# Fitting a nanobody to an HxlR-type helix-turn-helix protein

The target is a bacterial protein with an HxlR-type helix-turn-helix domain. The site spans helical surfaces, short strands and the proline-rich loop joining those strands.

Target sequence: MTPTERDYRQQEAFHRLTDVLRCKWTVAVLDALGQGINRPGQILRALPGLTTKVLYERVHKLERYGLVVRRAYPELPPRVEYELTERGQQLIELIRQMRAFAQAWVDEVAEDASFTEK

Starting nanobody: EVQLAESGGGLVEPGGSLRLSCAASGRTIDDYFLGWGRQAPGKQRELVATIYPDGRPFYVDSVKGRFTISRDNAKNTVYLQMNSLKPEDTAVYYCNARHVLSDSAEDISWGQGTQVTVSS

A model of the two together, with the target as the first chain:
């Protein structure tokens, strides 16, 4: 792999990451999958305000990015489940770390007397 | 409740085609899994095809490549285009619907069925 090809692939991977992180519903769907909530009806019930249309847009994006796989079963009633890939599981852990960082940052700002002076 | 009415069945020669329609009423179909099942004489009803709310289809192996399921949410209708029909496809075809929020077989709505007969 040439250096130029490596740079392009790294840039694409970062764009996928930021695309995921910028949307609350995409992150919320990932979180639900990480908790084992993996059927469309279960996800919709767990995430009030999420519509069927938005759910499917988000899971399609996550599939394209290799973070989720879709499993369809030829049953009556029909069944579809989503599973995190290994990369998807890694991303959930990264998001957990990012939330911890953000919480620590907020706690430091709240403890800074210069922010409470007005 | 959603109500389902099938049409388009009939008698056709092997290799022929039929298009089944299923008109839904009572509810819009936007948030439903929709599908077709079939039951041949003396057999249990079996899945044929499903179309998901996102428009993606699923087919059992015996019809893959020959049948096409589609939905038209504006017309509240689901279709089954059946090509290259075989005598083994002879059955009563049933439309079905299940709301995306339900996981129970008891929540499946079924139509009354339409007969498809493939015979020379």
């Amino acid at each position: 792999m040439t250096p130029t090809e490596r740079d392009y692939r790294q840039q694409e991977a970062f764009h996928r990451l930021t695309d995921v992180l910028r949307c609350k519903w995409t992150v919320a769907v990932l979180d639900a999958l990480g908790q084992g909530i993996n059927r469309p009806g279960q996800i919709l019930r767990a995430l009030p305000g999420l519509t069927t249309k938005v759910l499917y847009e988000r899971v399609h994006k996550l599939e394209r990015y290799g973070l989720v796989v879709r499993r369809a079963y030829p049953e009556l009633p029909p069944r579809v489940e989503y599973e995190l890939t290994e990369r998807g599981q890694q991303l959930i852990e990264l998001i957990r770390q990012m939330r911890a960082f953000a919480q620590a940052w907020v706690d430091e700002v709240a403890e800074d007397a210069s922010f409470t002076e007005k | 409740e959603v109500q389902l009415a099938e049409s388009g069945g009939g008698l056709v020669e092997p290799g022929g085609s039929l298009r089944l329609s299923c008109a839904a009423s009572g509810r819009t179909i936007d948030d439903y899994f929709l599908g077709w099942g079939r039951q041949a004489p003396g057999k249990q009803r079996e899945l044929v095809a499903t179309i998901y709310p996102d428009g993606r289809p699923f087919y059992v192996d015996s019809v893959k490549g020959r049948f096409t399921i589609s939905r038209d949410n504006a017309k509240n209708t689901v279709y089954l285009q059946m090509n290259s029909l075989k005598p083994e496809d002879t059955a009563v075809y049933y439309c079905n619907a299940r709301h995306v929020l339900s996981d129970s077989a008891e929540d499946i709505s079924w139509g009354q069925g339409t007969q498809v007969t493939v015979s020379s």

Every structure and binding outcome here comes from prediction, and nothing has been measured. Residues are numbered sequentially along each chain, not by an antibody scheme. Each round changes the template, the best nanobody so far, and is compared with it.

## The strands and the neighbouring helices

Round 1. The nanobody's Y52, in CDR2, rests on the target's V80. What does removing its hydroxyl with Y52F do?

Result: Predicted affinity is about the same, and the template stays. F52 touches the target's V80 and R70, while the nanobody's F58 gains contact with target A72. The ring seems sufficient here.

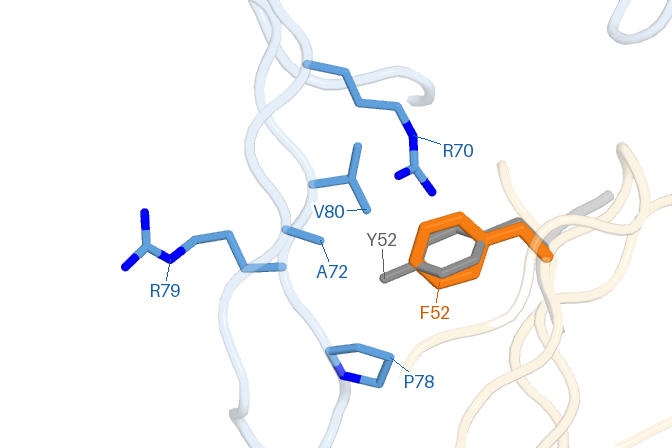
Y52F near target R70, A72 and V80, with the old side chain gray, the new one orange and target residues blue. In every panel, a dashed line is a polar contact in that particular model; a bond that most other predictions lack is treated as absent in the text.

Round 2. F58, also in CDR2, lies against the target's P74. How does the smaller side chain of F58V fare?

Result: It scores far below the template, and no reliable complex emerges. In this sequence, the ring's contact with the proline may be needed to seat the nanobody.

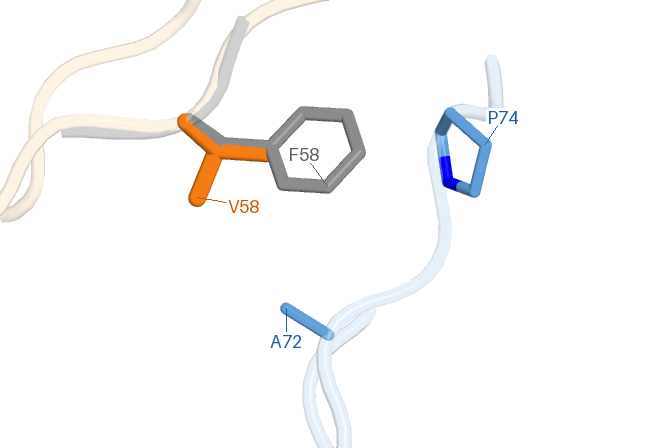
F58V, overlaid on the earlier pose, near target A72 and P74.

Round 3. V100, in CDR3, touches the target's L44. What follows from V100T, similar in shape but polar?

Result: The change is predicted to weaken binding. T100 touches target P40, L44 and T52, while the nanobody's L47 loses target L76. A hydroxyl may be a poor match for this largely nonpolar spot.

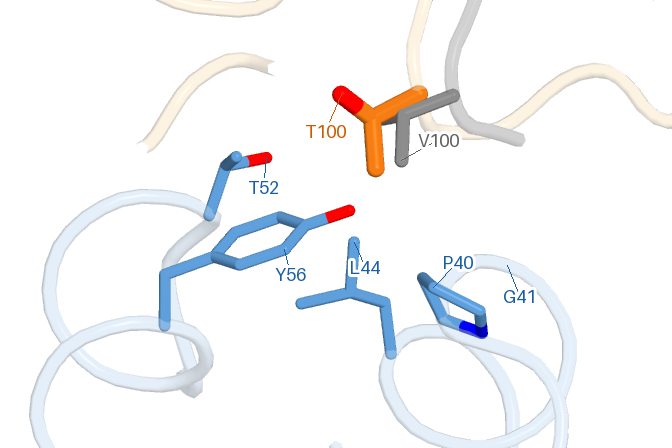
V100T among target P40, L44 and T52.

Round 4. F33, in CDR1, rests on the target's P78, and F58 on its P74. What happens with F33Y and F58V together?

Result: Predicted affinity is higher, and the pair enters the template. Y33 touches target P78 and V80, and V58 keeps P74. The nanobody's L47 gains target E75, while its Y52 gains A72 and a hydrogen bond to the Y73 backbone. Since F58V alone scores so poorly, Y33 appears to make the valine workable, perhaps by reseating the nanobody. F33Y is not tested alone.

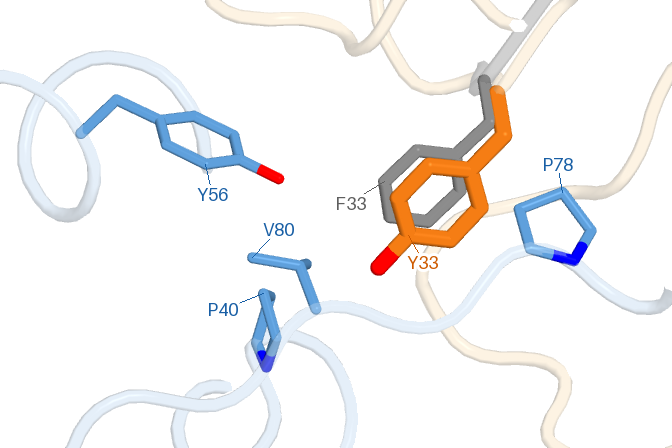
F33Y near target P78 and V80.

## Around the proline-rich loop and CDR3

Round 5. T50, in CDR2, touches the target's P78, while S104, in CDR3, has no lasting contact. What comes of T50Y with S104V?

Result: The pair is predicted to diminish binding sharply, and the docking becomes uncertain. Tyrosine may crowd the target's loop, but the effects of the two changes cannot be separated.

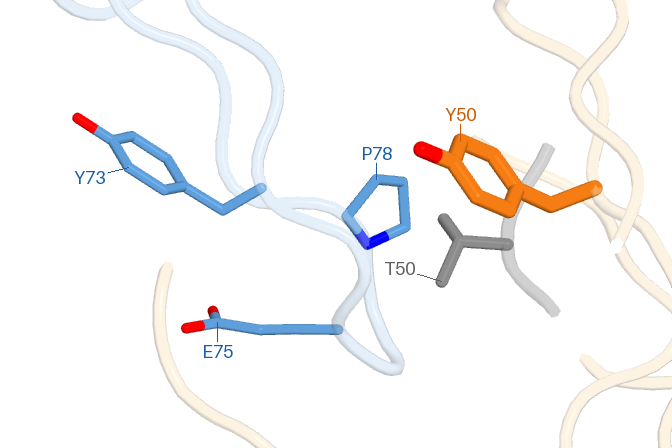
T50Y beside target Y73, E75 and P78.

Round 6. V100 now only grazes the target's G41, L44, T52 and Y56. How does the large ring of V100Y suit this space?

Result: The variant is expected to be a much weaker binder, with no dependable pose. Taken with round 3, this suggests a spot suited to a small, nonpolar side chain.

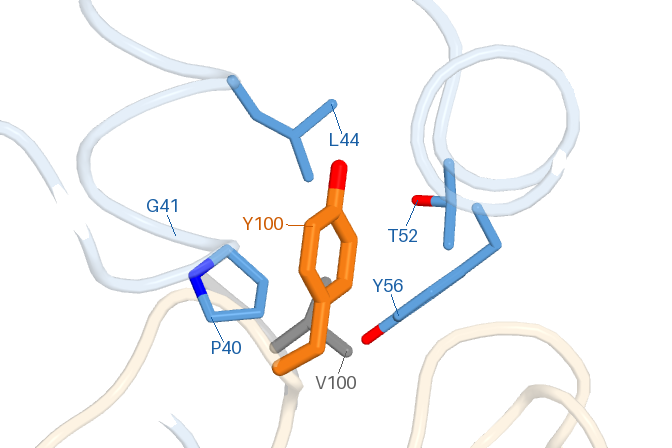
V100Y, overlaid on the earlier pose, near target G41, L44, T52 and Y56.

Round 7. D103, in CDR3, forms a salt bridge with the target's R45. What is the effect of D103P?

Result: Predicted affinity is far lower, and the model cannot place the nanobody with confidence. Proline removes the charge and constrains the backbone, and either could be responsible.

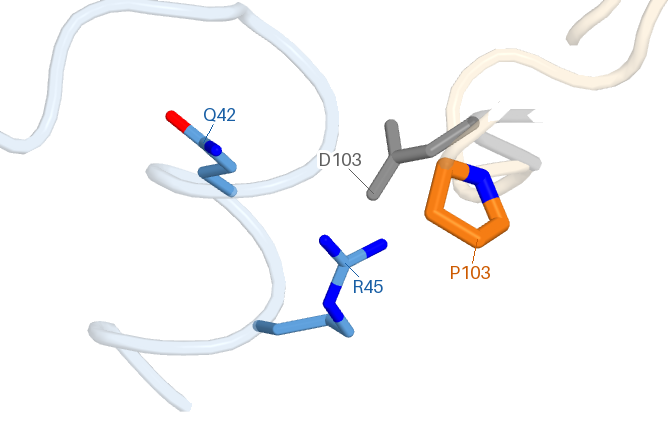
D103P near target Q42 and R45.

Round 8. R98, in CDR3, hydrogen-bonds to the backbone of the target's P78. How does the shorter, neutral side chain of R98Q compare?

Result: R98Q is predicted to boost binding and joins the template. Q98 only brushes target P77 and P78, so the contacts do not explain the gain. Possibly a long, charged side chain costs more beside these prolines than its hydrogen bond returns.

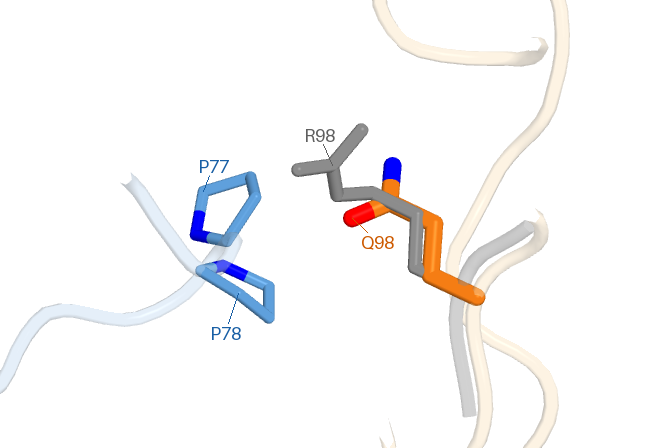
R98Q beside target P77 and P78.

## CDR2 and the charged patch

Round 9. V58 sits against the target's Y73 and P74. What does a large aromatic do here, in V58W?

Result: It scores below the template. W58 keeps target P74, and the nanobody's Q98 gains P77. However, L47 loses target P74, T50 loses P78, and Y52 loses its bond to the Y73 backbone. In the arrangement adopted since round 4, bulk here seems to displace its neighbours.

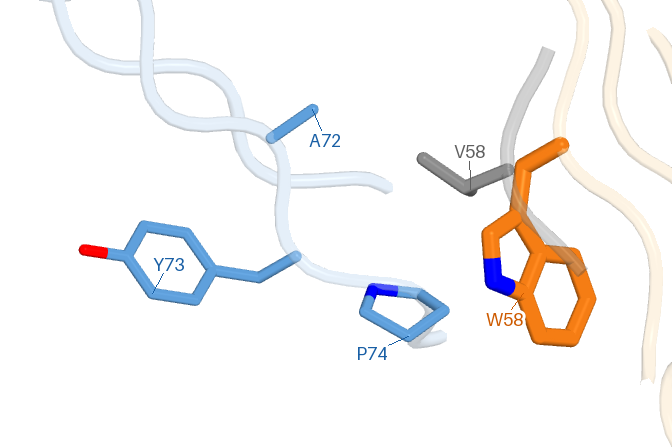
V58W near target A72, Y73 and P74.

Round 10. The nanobody's R56, in CDR2, forms a salt bridge with target E63 and lies against target R70 despite their like charges. What happens with R56K, which stays positive?

Result: Predicted affinity is lower. K56 makes the same contacts, so they offer no explanation. Arginine's flat guanidinium group may lie against R70 more comfortably than lysine's amine.

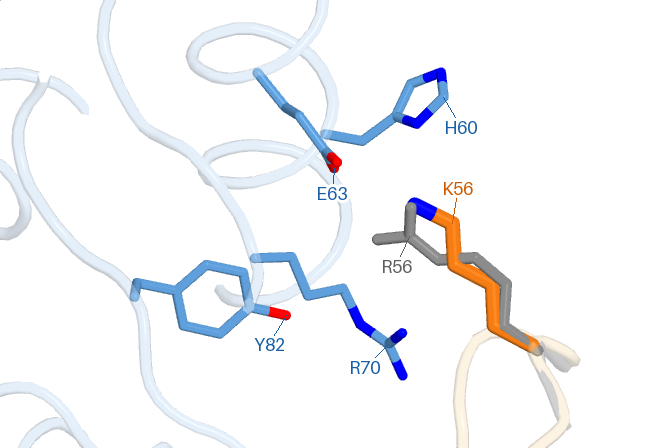
R56K near target E63 and R70.

Round 11. D54, in CDR2, touches the target's Y56 and forms a salt bridge with its R70. How does trading charge for a ring, D54Y, turn out?

Result: The change is predicted to weaken binding greatly. Y54 touches target T52, K53 and Y56, but the salt bridge is gone. The nanobody's Y52 loses a bond to the target's R79 backbone, and its R56 loses contact with R70. The aspartate probably helps to organize this patch.

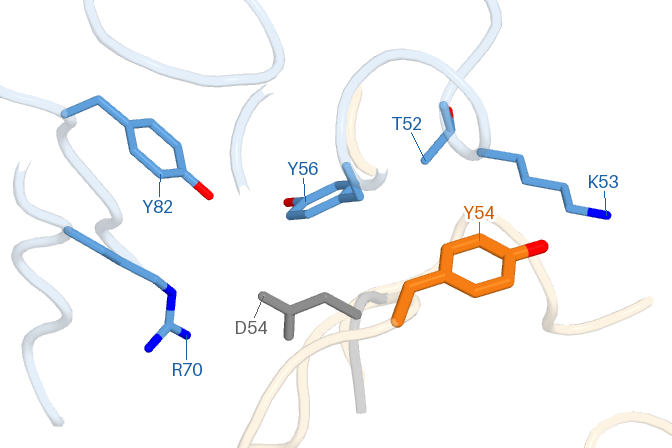
D54Y among target T52, K53, Y56 and R70.

Round 12. The nanobody's Y52 touches target A72 and V80 and bonds to the backbones of Y73 and R79, while D54 meets target Y56 and R70. What follows from Y52N with D54T?

Result: This variant is expected to be a weaker binder. N52 merely skims target Y56 and R70. T54 keeps Y56 without the salt bridge, and the nanobody's Y33 gains a hydrogen bond to that tyrosine. Losing the ring, the charge or both could account for the drop.

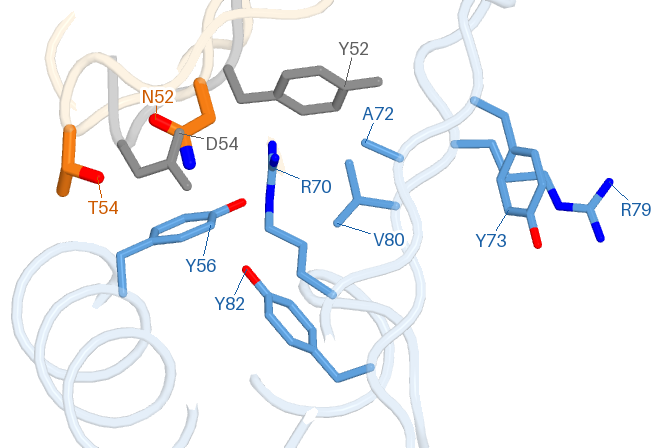
Y52N and D54T near target Y56, R70, A72 and V80.

Round 13. The nanobody's R56 meets target E63 and R70, and N96, in CDR3, just reaches target L76. What does R56E with N96W do?

Result: Predicted affinity is essentially unchanged, so neither is kept. E56 touches R70 but loses the bridge to E63, while W96 rests on target L76 and P78. The nanobody's V100 gains target L44, and T50 loses P78. New nonpolar contact may offset the lost bridge, though neither change is tested alone.

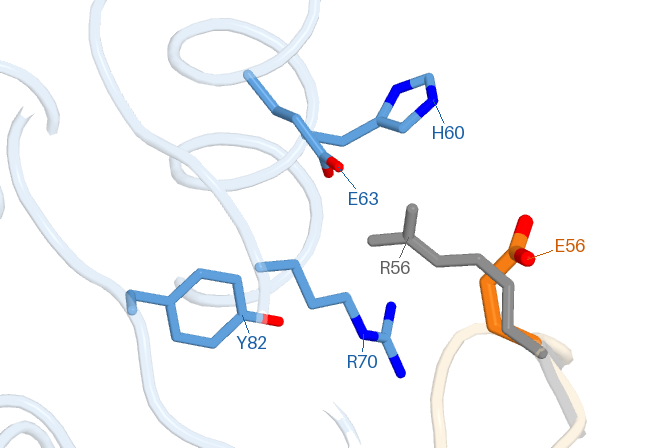
R56E near target E63 and R70.

## The helix carrying T52 and Y56

Round 14. D31, in CDR1, touches and hydrogen-bonds to the target's T52. How does D31H fare?

Result: It scores far below the template and yields no trustworthy pose. Histidine is bulkier and lacks the negative charge, so it may be unable to reproduce that bond.

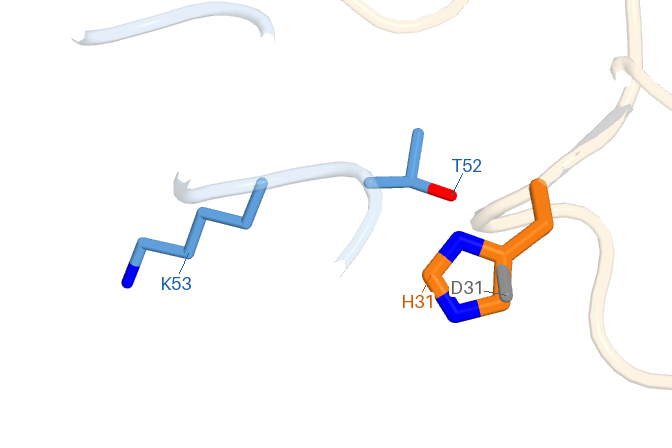
D31H, overlaid on the earlier pose, near target T52 and K53.

Round 15. D31 bonds to target T52, and V100 lightly contacts target G41, L44 and T52. What happens when D31H is combined with V100S?

Result: Predicted affinity is far lower, again without a settled complex. D31H does this by itself, so we learn only that the serine does not rescue it.

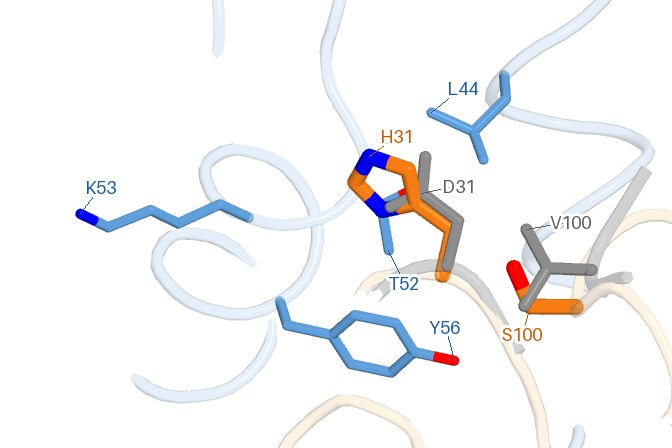
V100S and D31H, overlaid on the earlier pose, near target L44, T52, K53 and Y56.

Round 16. D54 lies on target Y56 and pairs with target R70. What is the effect of D54Q, polar but neutral?

Result: D54Q is predicted to diminish binding severely, leaving the pose uncertain. Every replacement tried here removes the negative charge and scores lower, which points to the salt bridge.

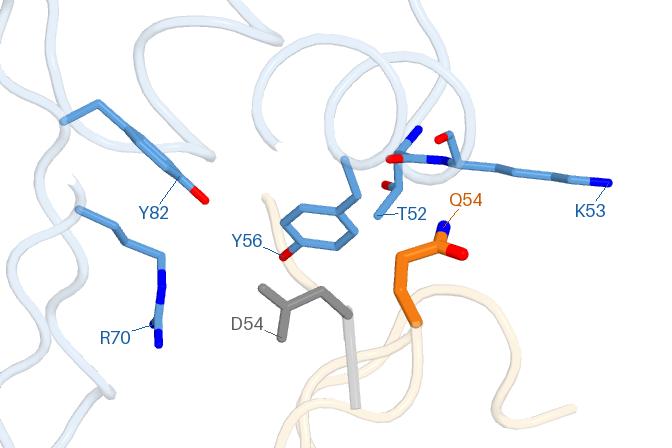
D54Q near target Y56 and R70.

Round 17. D31 holds its hydrogen bond to target T52. How does D31Q, whose amide can also hydrogen-bond, compare?

Result: It is expected to be a far weaker binder. Q31 finds no stable partner, and the nanobody's Y52 gains target P78 but loses its bond to the R79 backbone. As with histidine, the likely problem is the loss of a short, charged acceptor.

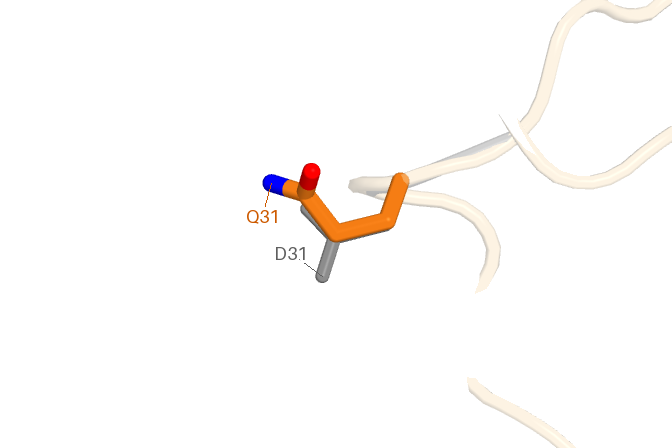
D31Q, with the old binder overlaid on the new pose and no target residue drawn.

## Across the strands

Round 18. The nanobody's Y52 touches target A72 and V80 and bonds to the Y73 and R79 backbones. What does Y52F do in the present template?

Result: This time it is predicted to strengthen binding, and it is carried forward. F52 rests on target A72, R79 and V80 without the hydrogen bonds. Those bonds may not repay the cost of burying a hydroxyl. The contrast with round 1 suggests that the intervening changes alter this ring's surroundings.

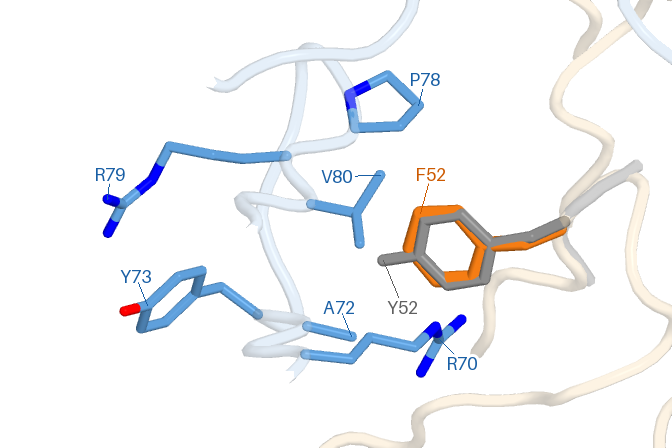
Y52F near target A72, Y73, R79 and V80.

Round 19. The nanobody's R56 still bridges to target E63 and lies against R70. What comes of neutralizing it with R56Q?

Result: The variant scores below the template. Q56 touches and hydrogen-bonds to R70 but gives up E63. The nanobody's I108 gains target L76, while D31 loses its packing against T52. Relieving the like-charge contact apparently does not make up for the lost salt bridge.

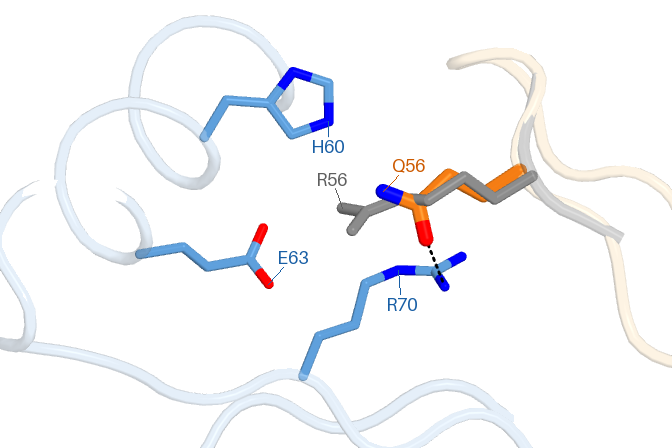
R56Q near target E63 and R70.

## The whole interface

The best design is the template from round 18, carrying F33Y, Y52F, F58V and R98Q. Its predicted affinity is far higher than that of the starting nanobody, and its interface is modelled with confidence.

Final nanobody: EVQLAESGGGLVEPGGSLRLSCAASGRTIDDYYLGWGRQAPGKQRELVATIFPDGRPVYVDSVKGRFTISRDNAKNTVYLQMNSLKPEDTAVYYCNAQHVLSDSAEDISWGQGTQVTVSS

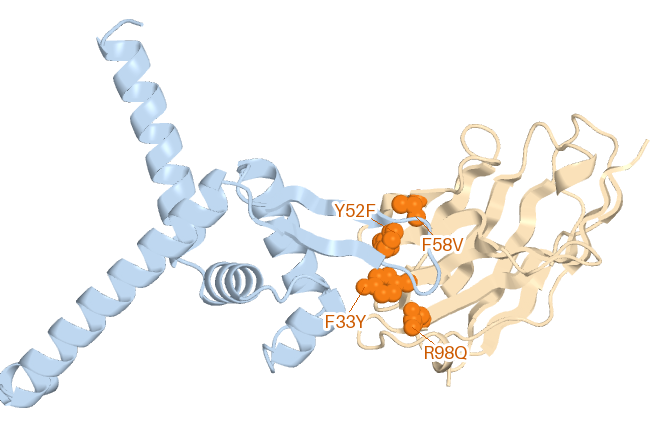
The final complex, with the target pale blue, the nanobody pale orange and side chains that differ from the start as orange spheres.

The predictions favor short acidic side chains at the nanobody's anchor points: D31 for target T52, D54 for R70 and D103 for R45, although the last is tested only against proline. At nanobody position 56, they prefer arginine to lysine or glutamine, facing target E63 and R70.

Over the target's strands and loop, they favor a close, largely nonpolar fit. The nanobody's F52 covers A72 and V80, Y33 covers P78, and V58 suits P74 when Y33 accompanies it. Neutral glutamine is preferred to arginine at position 98. The nanobody's L47, I108 and W110 also line the loop, and L101 meets target L44, though none of these is varied.

The predictions argue against giving up the acidic anchors, adding bulk at position 58 once Y33 is present, putting a large or polar residue at 100, and combining T50Y with S104V. They also favor judging each change in its current setting, since the same substitution can fare differently as its neighbours change.